The target is an IrrE N-terminal-like domain-containing protein from unclassified Kyanoviridae, possibly just one domain of it: MNYKQFLRESTEKQIKSFTEFVKDYLELDSLPKIVVINDPKFSIENKTFGCFDLMNDVIKIQISNRHPLDVFRTLAHELVHFQQKKSGKEMSGETGSDCENEANSVAGEILRHYTKTVSNHGYK

The starting binder is a nanobody, numbered sequentially like the target: DVQLQASGGGSVQAGGSLRLSCVASQNISSDSSGGWYRQVPGSQRERVALIFEMIEYEAGSVEGRFTISRDNAKNSIYLQMNNLKPEDSAVYYCRAKGSKKYWGQGTQVTVSS

Predicted structure:
């Protein structure tokens, strides 16, 4: 699938497709709820484009005025936090923590793999 | 074809709550999508919430005040509307997968200041 075709799919379908890719990549047994927020105030008020609610297993991501790959990087980051919780890791959420560093590193790796896969197969 | 019946609208003071219901004529599969839309006279119909598998969508205009949910046992999709504002006044419609030619009957929500 070329980039123009990708942009024609609904945001929800794009997010579902990417989430299933990440599920396979991280070998997850289940997925959290994903709340897609089309409101730039969310990012301003929370000083973040996404978060993972440890208590309810909910990911929230803001999509307004964002490139799809930036949204996907945020989503991958939060899905790594879901994996960390499921594995019993202590979740502090502090900048620079081992969990946060891992989430940033793995999200970058996931995105690199995803973009090569989409580019090479030009698909859906 | 799935036929939809929307209900639960009415008049409420600003800051109040309403729960809208959308009952389908046939079973809705667990992986089906469902959505709520609203329309004010003279405006285009706006999608305010959608549920699609594990994904929920929230329109920015509702500022996190609306929650969509689904009860497959009752073939129903719900919209919980909290902290209502006069600008939420509209006719609300529901849709589900397989109902593209049936909007549901629509239900009027009127929020007074």
């Amino acid at each position: 699938m070329n980039y123009k075709q990708f942009l024609r799919e609904s945001t929800e379908k794009q997010i579902k497709s990417f989430t299933e890719f990440v599920k396979d990549y991280l070998e997850l047994d289940s997925l959290p709820k994903i709340v897609v927020i089309n409101d730039p105030k969310f990012s301003i008020e929370n000083k973040t484009f996404g978060c993972f609610d440890l208590m309810n297993d909910v990911i929230k991501i803001q999509i307004s005025n964002r490139h799809p790959l930036d949204v996907f990087r945020t989503l991958a980051h939060e899905l790594v936090h879901f994996q960390q919780k499921k594995s019993g890791k202590e979740m502090s959420g502090e900048t620079g923590s081992d969990c946060e560093n891992e989430a940033n590193s793995v999200a970058g790796e996931i995105l690199r793999h995803y973009t090569k896969t989409v580019s090479n197969h030009g698909y859906k | 074809d799935v036929q939809l019946q929307a209900s639960g609208g009415g008049s409420v003071q600003a800051g109040g709550s309403l729960r809208l219901s959308c009952v389908a004529s046939q079973n809705i599969s667990s992986d089906s999508s469902g959505g709520w839309y609203r329309q004010v006279p003279g405006s285009q119909r706006e999608r305010v919430a959608l549920i699609f598998e594990m994904i929920e969508y929230e329109a920015g205009s509702v500022e996190g005040r609306f929650t969509i949910s689904r009860d497959n046992a009752k073939n129903s999709i719900y919209l919980q509307m909290n902290n209502l504002k006069p600008e939420d006044s509209a006719v609300y419609y529901c849709r589900a997968k397989g109902s593209k030619k049936y909007w549901g009957q629509g239900t009027q929500v009127t929020v007074s200041s």

Its CDR2 lies along the target's K33–V36 strand, pairing backbone to backbone, and reaches the target helix bearing E12, I15 and K16. The binder's R47, E53, E56 and E63 form salt bridges with target E12, K16, K33 and K41, respectively. All structures and outcomes here are computed, not measured. Each design is built on and compared with the best so far, called the reference.

Problem: Does A59H improve the predicted fit with the target?

Solution: No, predicted binding worsens. The binder's A59 only grazes target N38, and with histidine there no reliable pose emerges, leaving the cause unclear.

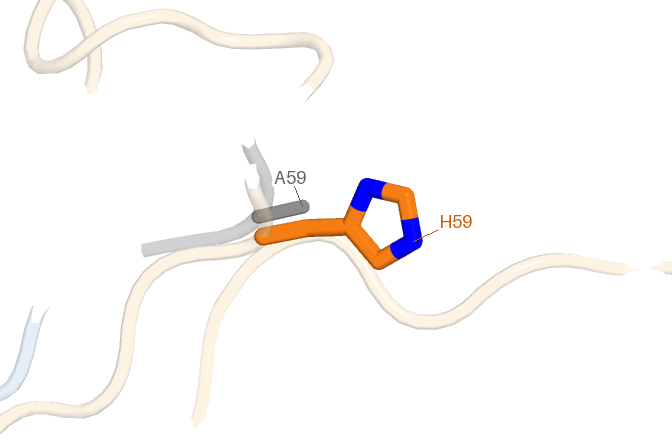
A59H, with no target residue near enough to draw; close-ups show old side chains in gray, new ones in orange and target residues in blue. The close-ups each come from a single predicted structure, whose polar contacts are dashed; the text counts only contacts that most of the models share.

Problem: Would E56R hurt the binder's modelled grip?

Solution: Yes, it is expected to weaken binding. E56 forms a salt bridge with target K33. Arginine would put two positive charges together, which may be why the pose becomes uncertain.

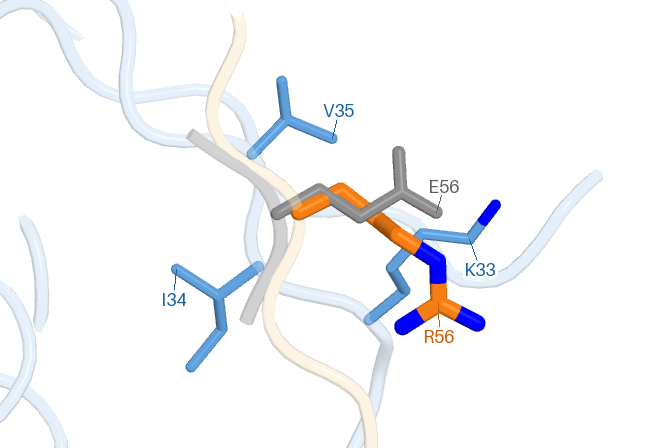
E56R laid onto the earlier design's pose, beside target K33, I34 and V35.

Problem: Does E56R/A59L lose predicted affinity?

Solution: Yes, it does, and again the model finds no dependable pose. Charge reversal beside target K33 remains a plausible cause; leucine's own effect cannot be separated.

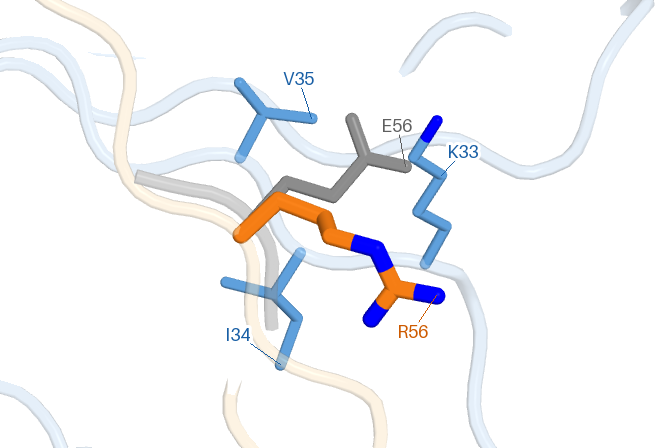
E56R with target K33, I34 and V35.

Problem: Does E56V/Y57F leave the target bound more firmly in the model?

Solution: Yes, more firmly, and this becomes the reference. V56 gives up the salt bridge but keeps the backbone hydrogen bonds to target I34 and V36, and valine suits a strand. Without tyrosine's hydroxyl, F57 leaves target N38 and settles against target E12, I15 and V36. The binder's E53 also loses its bridge to target K16. Nonpolar packing apparently outweighs the lost polar contacts, though the two replacements share the credit.

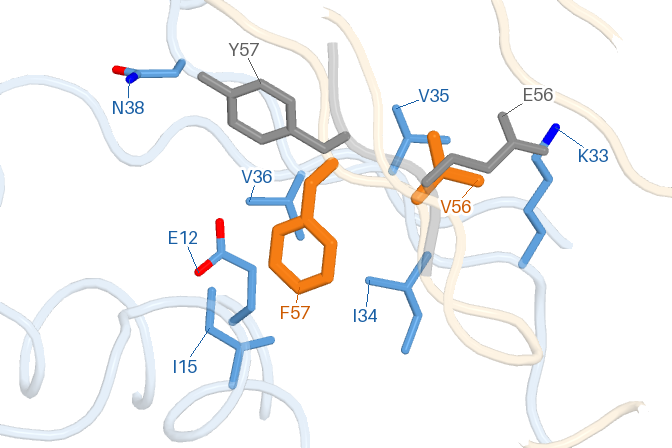
E56V/Y57F with target E12, I15, K33–V36 and N38.

Problem: Is predicted binding lower or higher after F52I/I55V?

Solution: Lower. I52 rests on target K16 as phenylalanine does, but the shorter V55 loses target K16 and T19, keeping only I34. That lost reach probably matters, even though the binder's E53 regains its salt bridge.

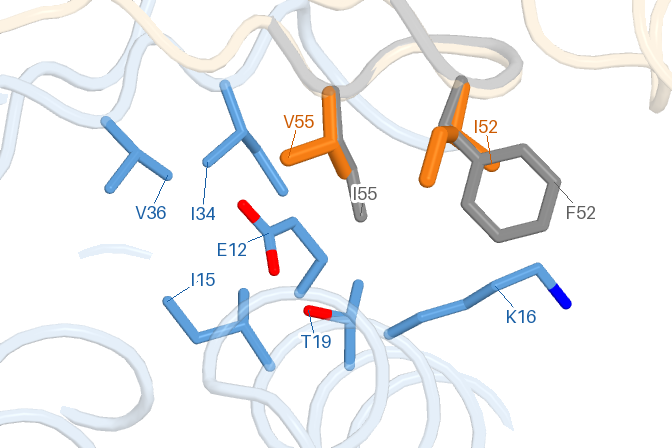
F52I/I55V with target E12, I15, K16, T19, I34 and V36.

Problem: Does I55G/E58Q improve modelled complementarity?

Solution: No, predicted binding worsens greatly, with no trustworthy pose. Glycine removes the side chain spanning the target's helix and strand and may loosen CDR2. Glutamine, at a position that pairs with the target's backbone, could also contribute.

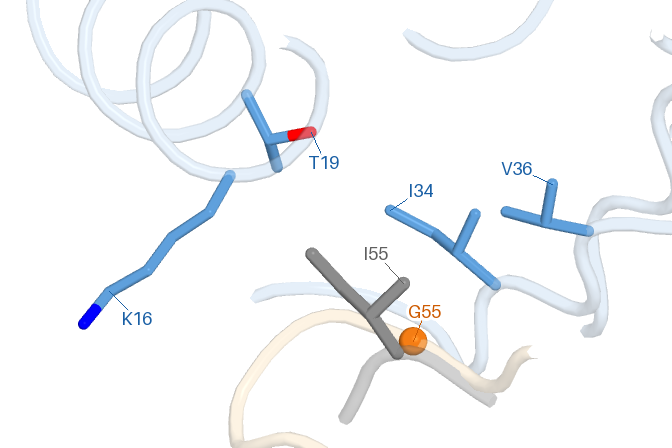
I55G laid onto the earlier design's pose, near target K16, T19, I34 and V36.

Problem: Would F52I alone weaken the predicted grip?

Solution: No, predicted binding improves, and the replacement is carried forward. Both side chains lie against target K16, so the contacts do not explain the gain. The result does point to I55V as the costly half of the earlier pair.

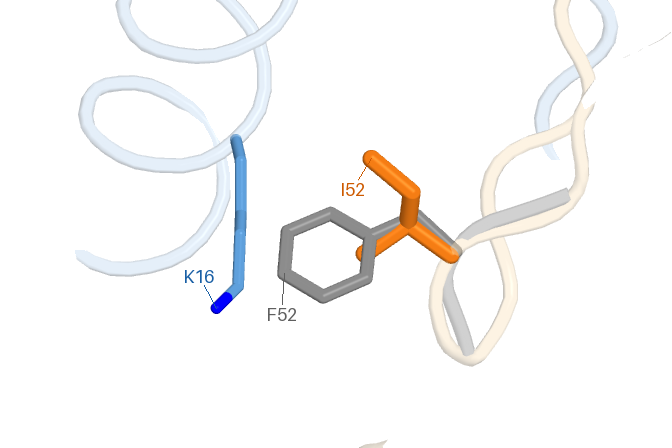
F52I with target K16.

Problem: Does F57L give up computed affinity?

Solution: Yes, a great deal, and the pose becomes unreliable. F57 covers target E12, I15 and V36. Leucine is also nonpolar, but probably cannot fill that space as a broad, flat ring does.

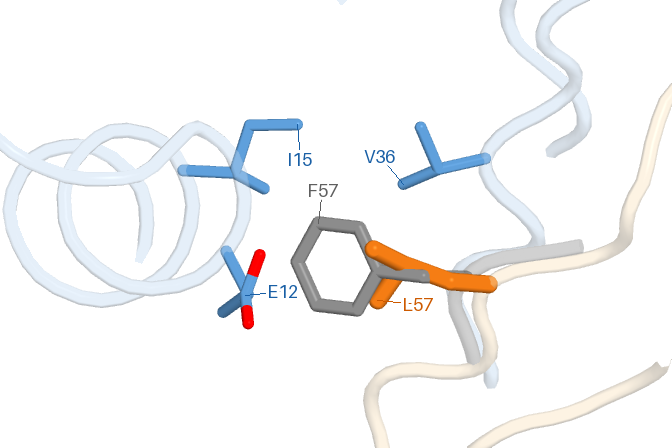
F57L with target E12, I15 and V36.

Problem: Is the target held more firmly in the model after S33I?

Solution: No, about as firmly, so the reference stands. Neither serine nor isoleucine at this CDR1 position makes a lasting contact with the target.

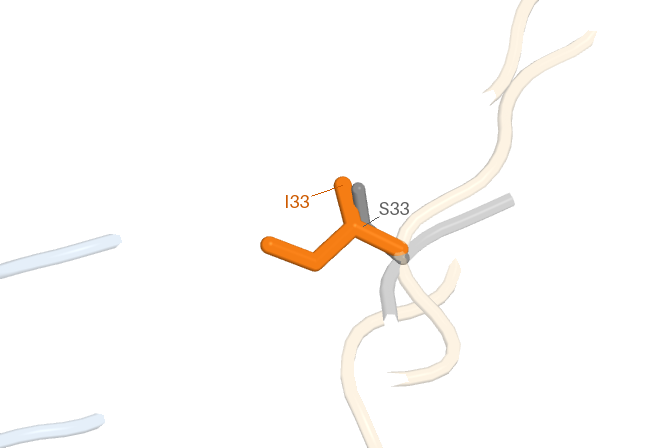
S33I, with no target residue near enough to draw.

Problem: Does predicted binding fall or rise with L50I/E53Q/F57V?

Solution: It falls sharply. I50 still touches target E12, while Q53 removes a negative charge near target E20 and leans on target K16. V57, however, no longer reaches target I15. Given F57L, the missing ring is the likeliest cause, although it is not isolated here.

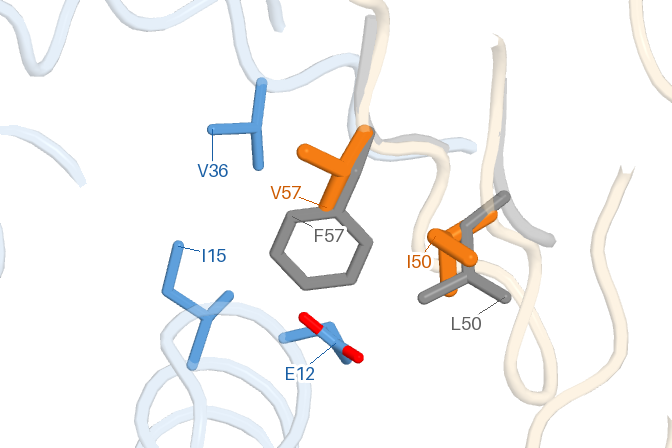
L50I and F57V with target E12, I15 and V36.

Problem: Does S32A/E58I make for a better computed interface?

Solution: Yes, predicted binding improves, giving a new reference. I58 keeps the backbone bond to target V36 and shifts its side-chain contact from target V35 to I37. The binder's E63 gains contact with target I37 and a salt bridge to target K60. A branched nonpolar residue plausibly suits this strand. Position 32 stays clear of the target, but an indirect contribution is possible.

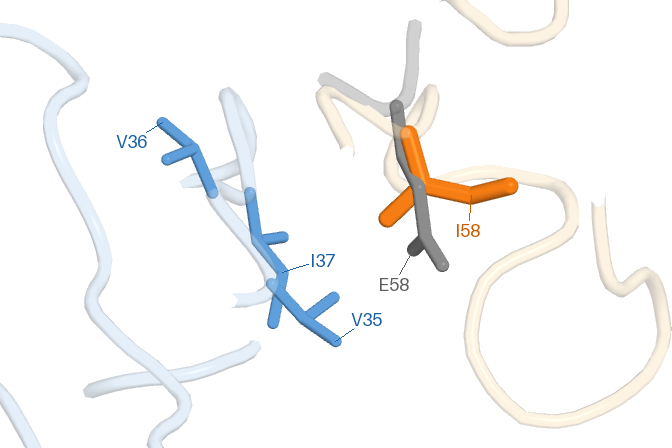
E58I with target V35, V36 and I37.

Problem: Would I55L loosen the modelled hold on the target?

Solution: No, binding is expected to hold about steady, and isoleucine stays. Leucine retains target I15, K16 and I34 but loses T19, while the binder's M54 and V56 pick up target P32 and V35. The position seems to tolerate a different shape of the same size.

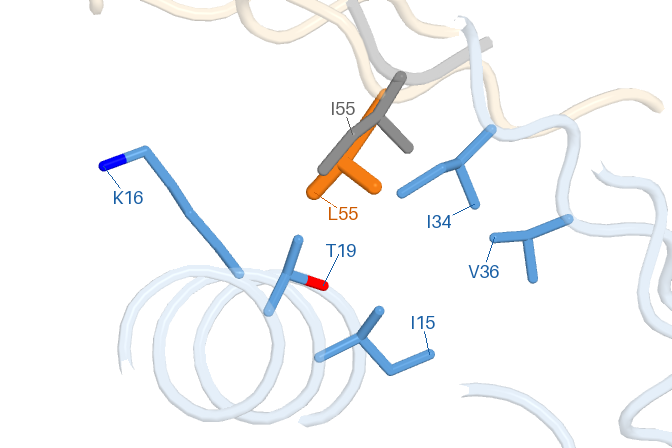
I55L with target I15, K16, T19, I34 and V36.

Problem: Does S33I/M54P/K97E lose predicted affinity?

Solution: No, it gains predicted affinity and becomes the reference. I33 now reaches target K13. P54 drops methionine's contact with target K33 but retains L31 and the backbone bond to I34, perhaps stiffening CDR2. The binder's E53 no longer sits close to the like-charged target E20, and gains a backbone hydrogen bond with target K16. E97 makes no steady contact. Since S33I alone made little difference earlier, the gain probably involves the other replacements.

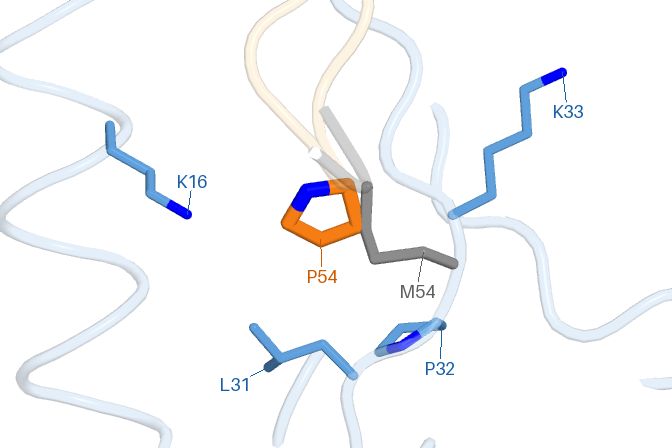
M54P with target K16, L31, P32 and K33.

Problem: Does I52K/V56S/I58V leave the modelled complex tighter?

Solution: No, much looser. K52 brings a positive charge toward target K16 and scarcely touches it. S56 keeps its backbone bonds but loses contact with target K33 and V35, though V58 picks up V35. The binder's I33 also leaves target K13. Backbone pairing seems insufficient without the surrounding packing, but no single replacement can be blamed.

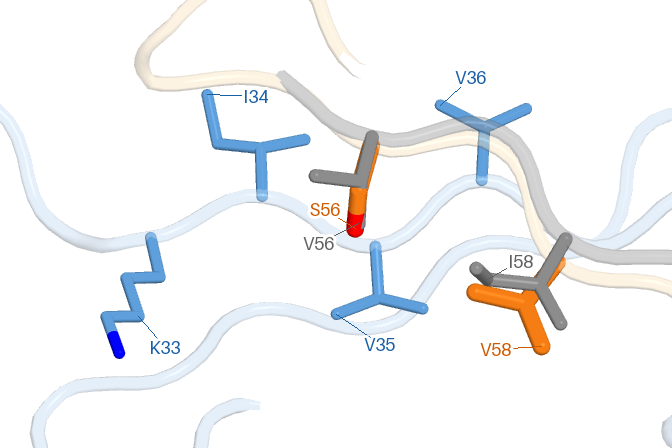
V56S and I58V with target K33, I34, V35 and V36.

Problem: Is predicted binding weaker or stronger after L50R/P54Y?

Solution: Weaker. R50 adds a salt bridge with target E12, and Y54 adds contacts with target T19 and I34 and a hydrogen bond to E20. The binder's E53 trades its backbone bond with target K16 for a salt bridge, and I55 loses target T19. The new contacts do not explain the decline; losing proline's rigidity or crowding I55 might.

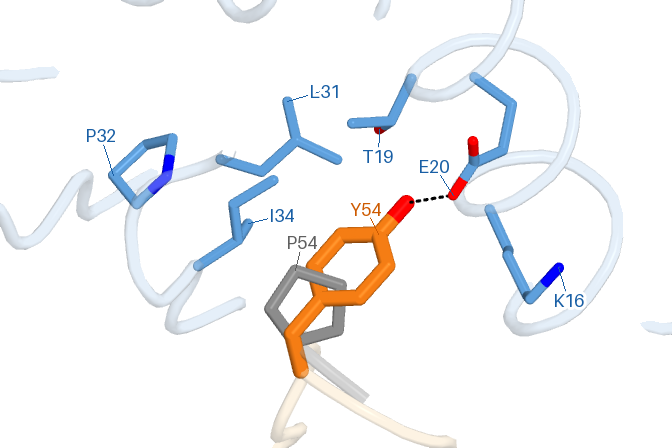
P54Y with target K16, T19, E20, L31, P32 and I34.

Problem: Does F57L/I58V improve the predicted fit?

Solution: No, predicted binding worsens. V58 preserves the backbone bond, but L57 touches only target V36, losing E12 and I15. The binder's R47 also loses its bridge to target E12, and I55 leaves target T19. This again suggests that the ring helps seat the binder against the helix.

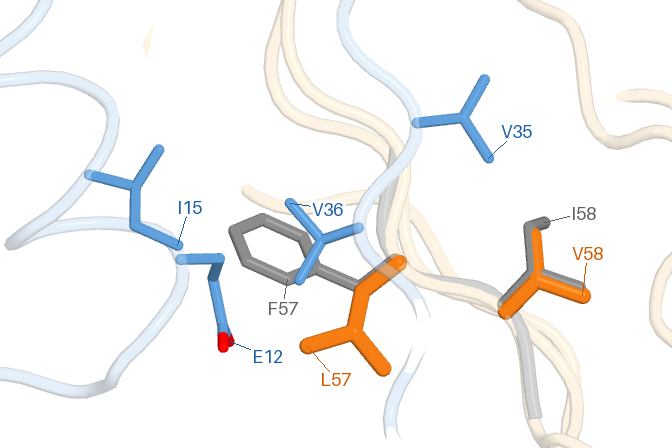
F57L/I58V with target E12, I15, V35 and V36.

The best design carries S32A/S33I/F52I/M54P/E56V/Y57F/E58I/K97E, has a confidently modelled interface and is predicted to bind far better than the start: DVQLQASGGGSVQAGGSLRLSCVASQNISSDAIGGWYRQVPGSQRERVALIIEPIVFIAGSVEGRFTISRDNAKNSIYLQMNNLKPEDSAVYYCRAEGSKKYWGQGTQVTVSS

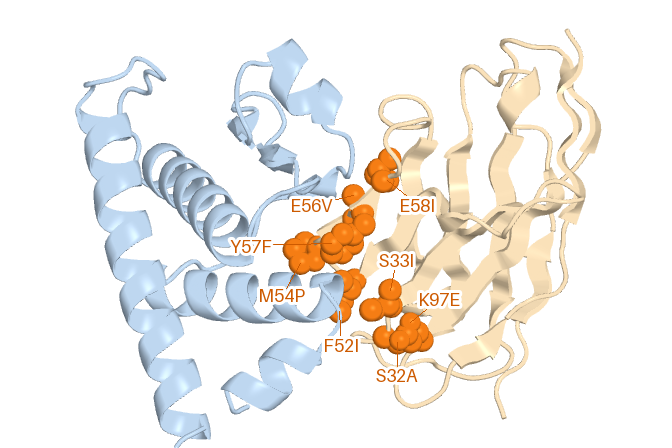
The final complex, with the target pale blue, the binder pale orange and side chains that differ from the start as orange spheres.

The predictions favor a CDR2 that pairs with the backbone of target I34 and V36 and fills the space between that strand and the helix with nonpolar side chains. The clearest preferences are phenylalanine at binder position 57, against target E12, I15 and V36, and isoleucine or leucine at 55, against target I15, K16 and I34. Isoleucine is favored at 52, while P54, V56 and I58 each arrive as part of a successful combination. The binder's R47 and E63 supply flanking salt bridges to target E12 and K60.

The predictions argue against smaller side chains at 55 or 57, positive charge facing target K33 or K16, and probably bulk at 59. Extra salt bridges and hydrogen bonds do not by themselves ensure better predicted binding.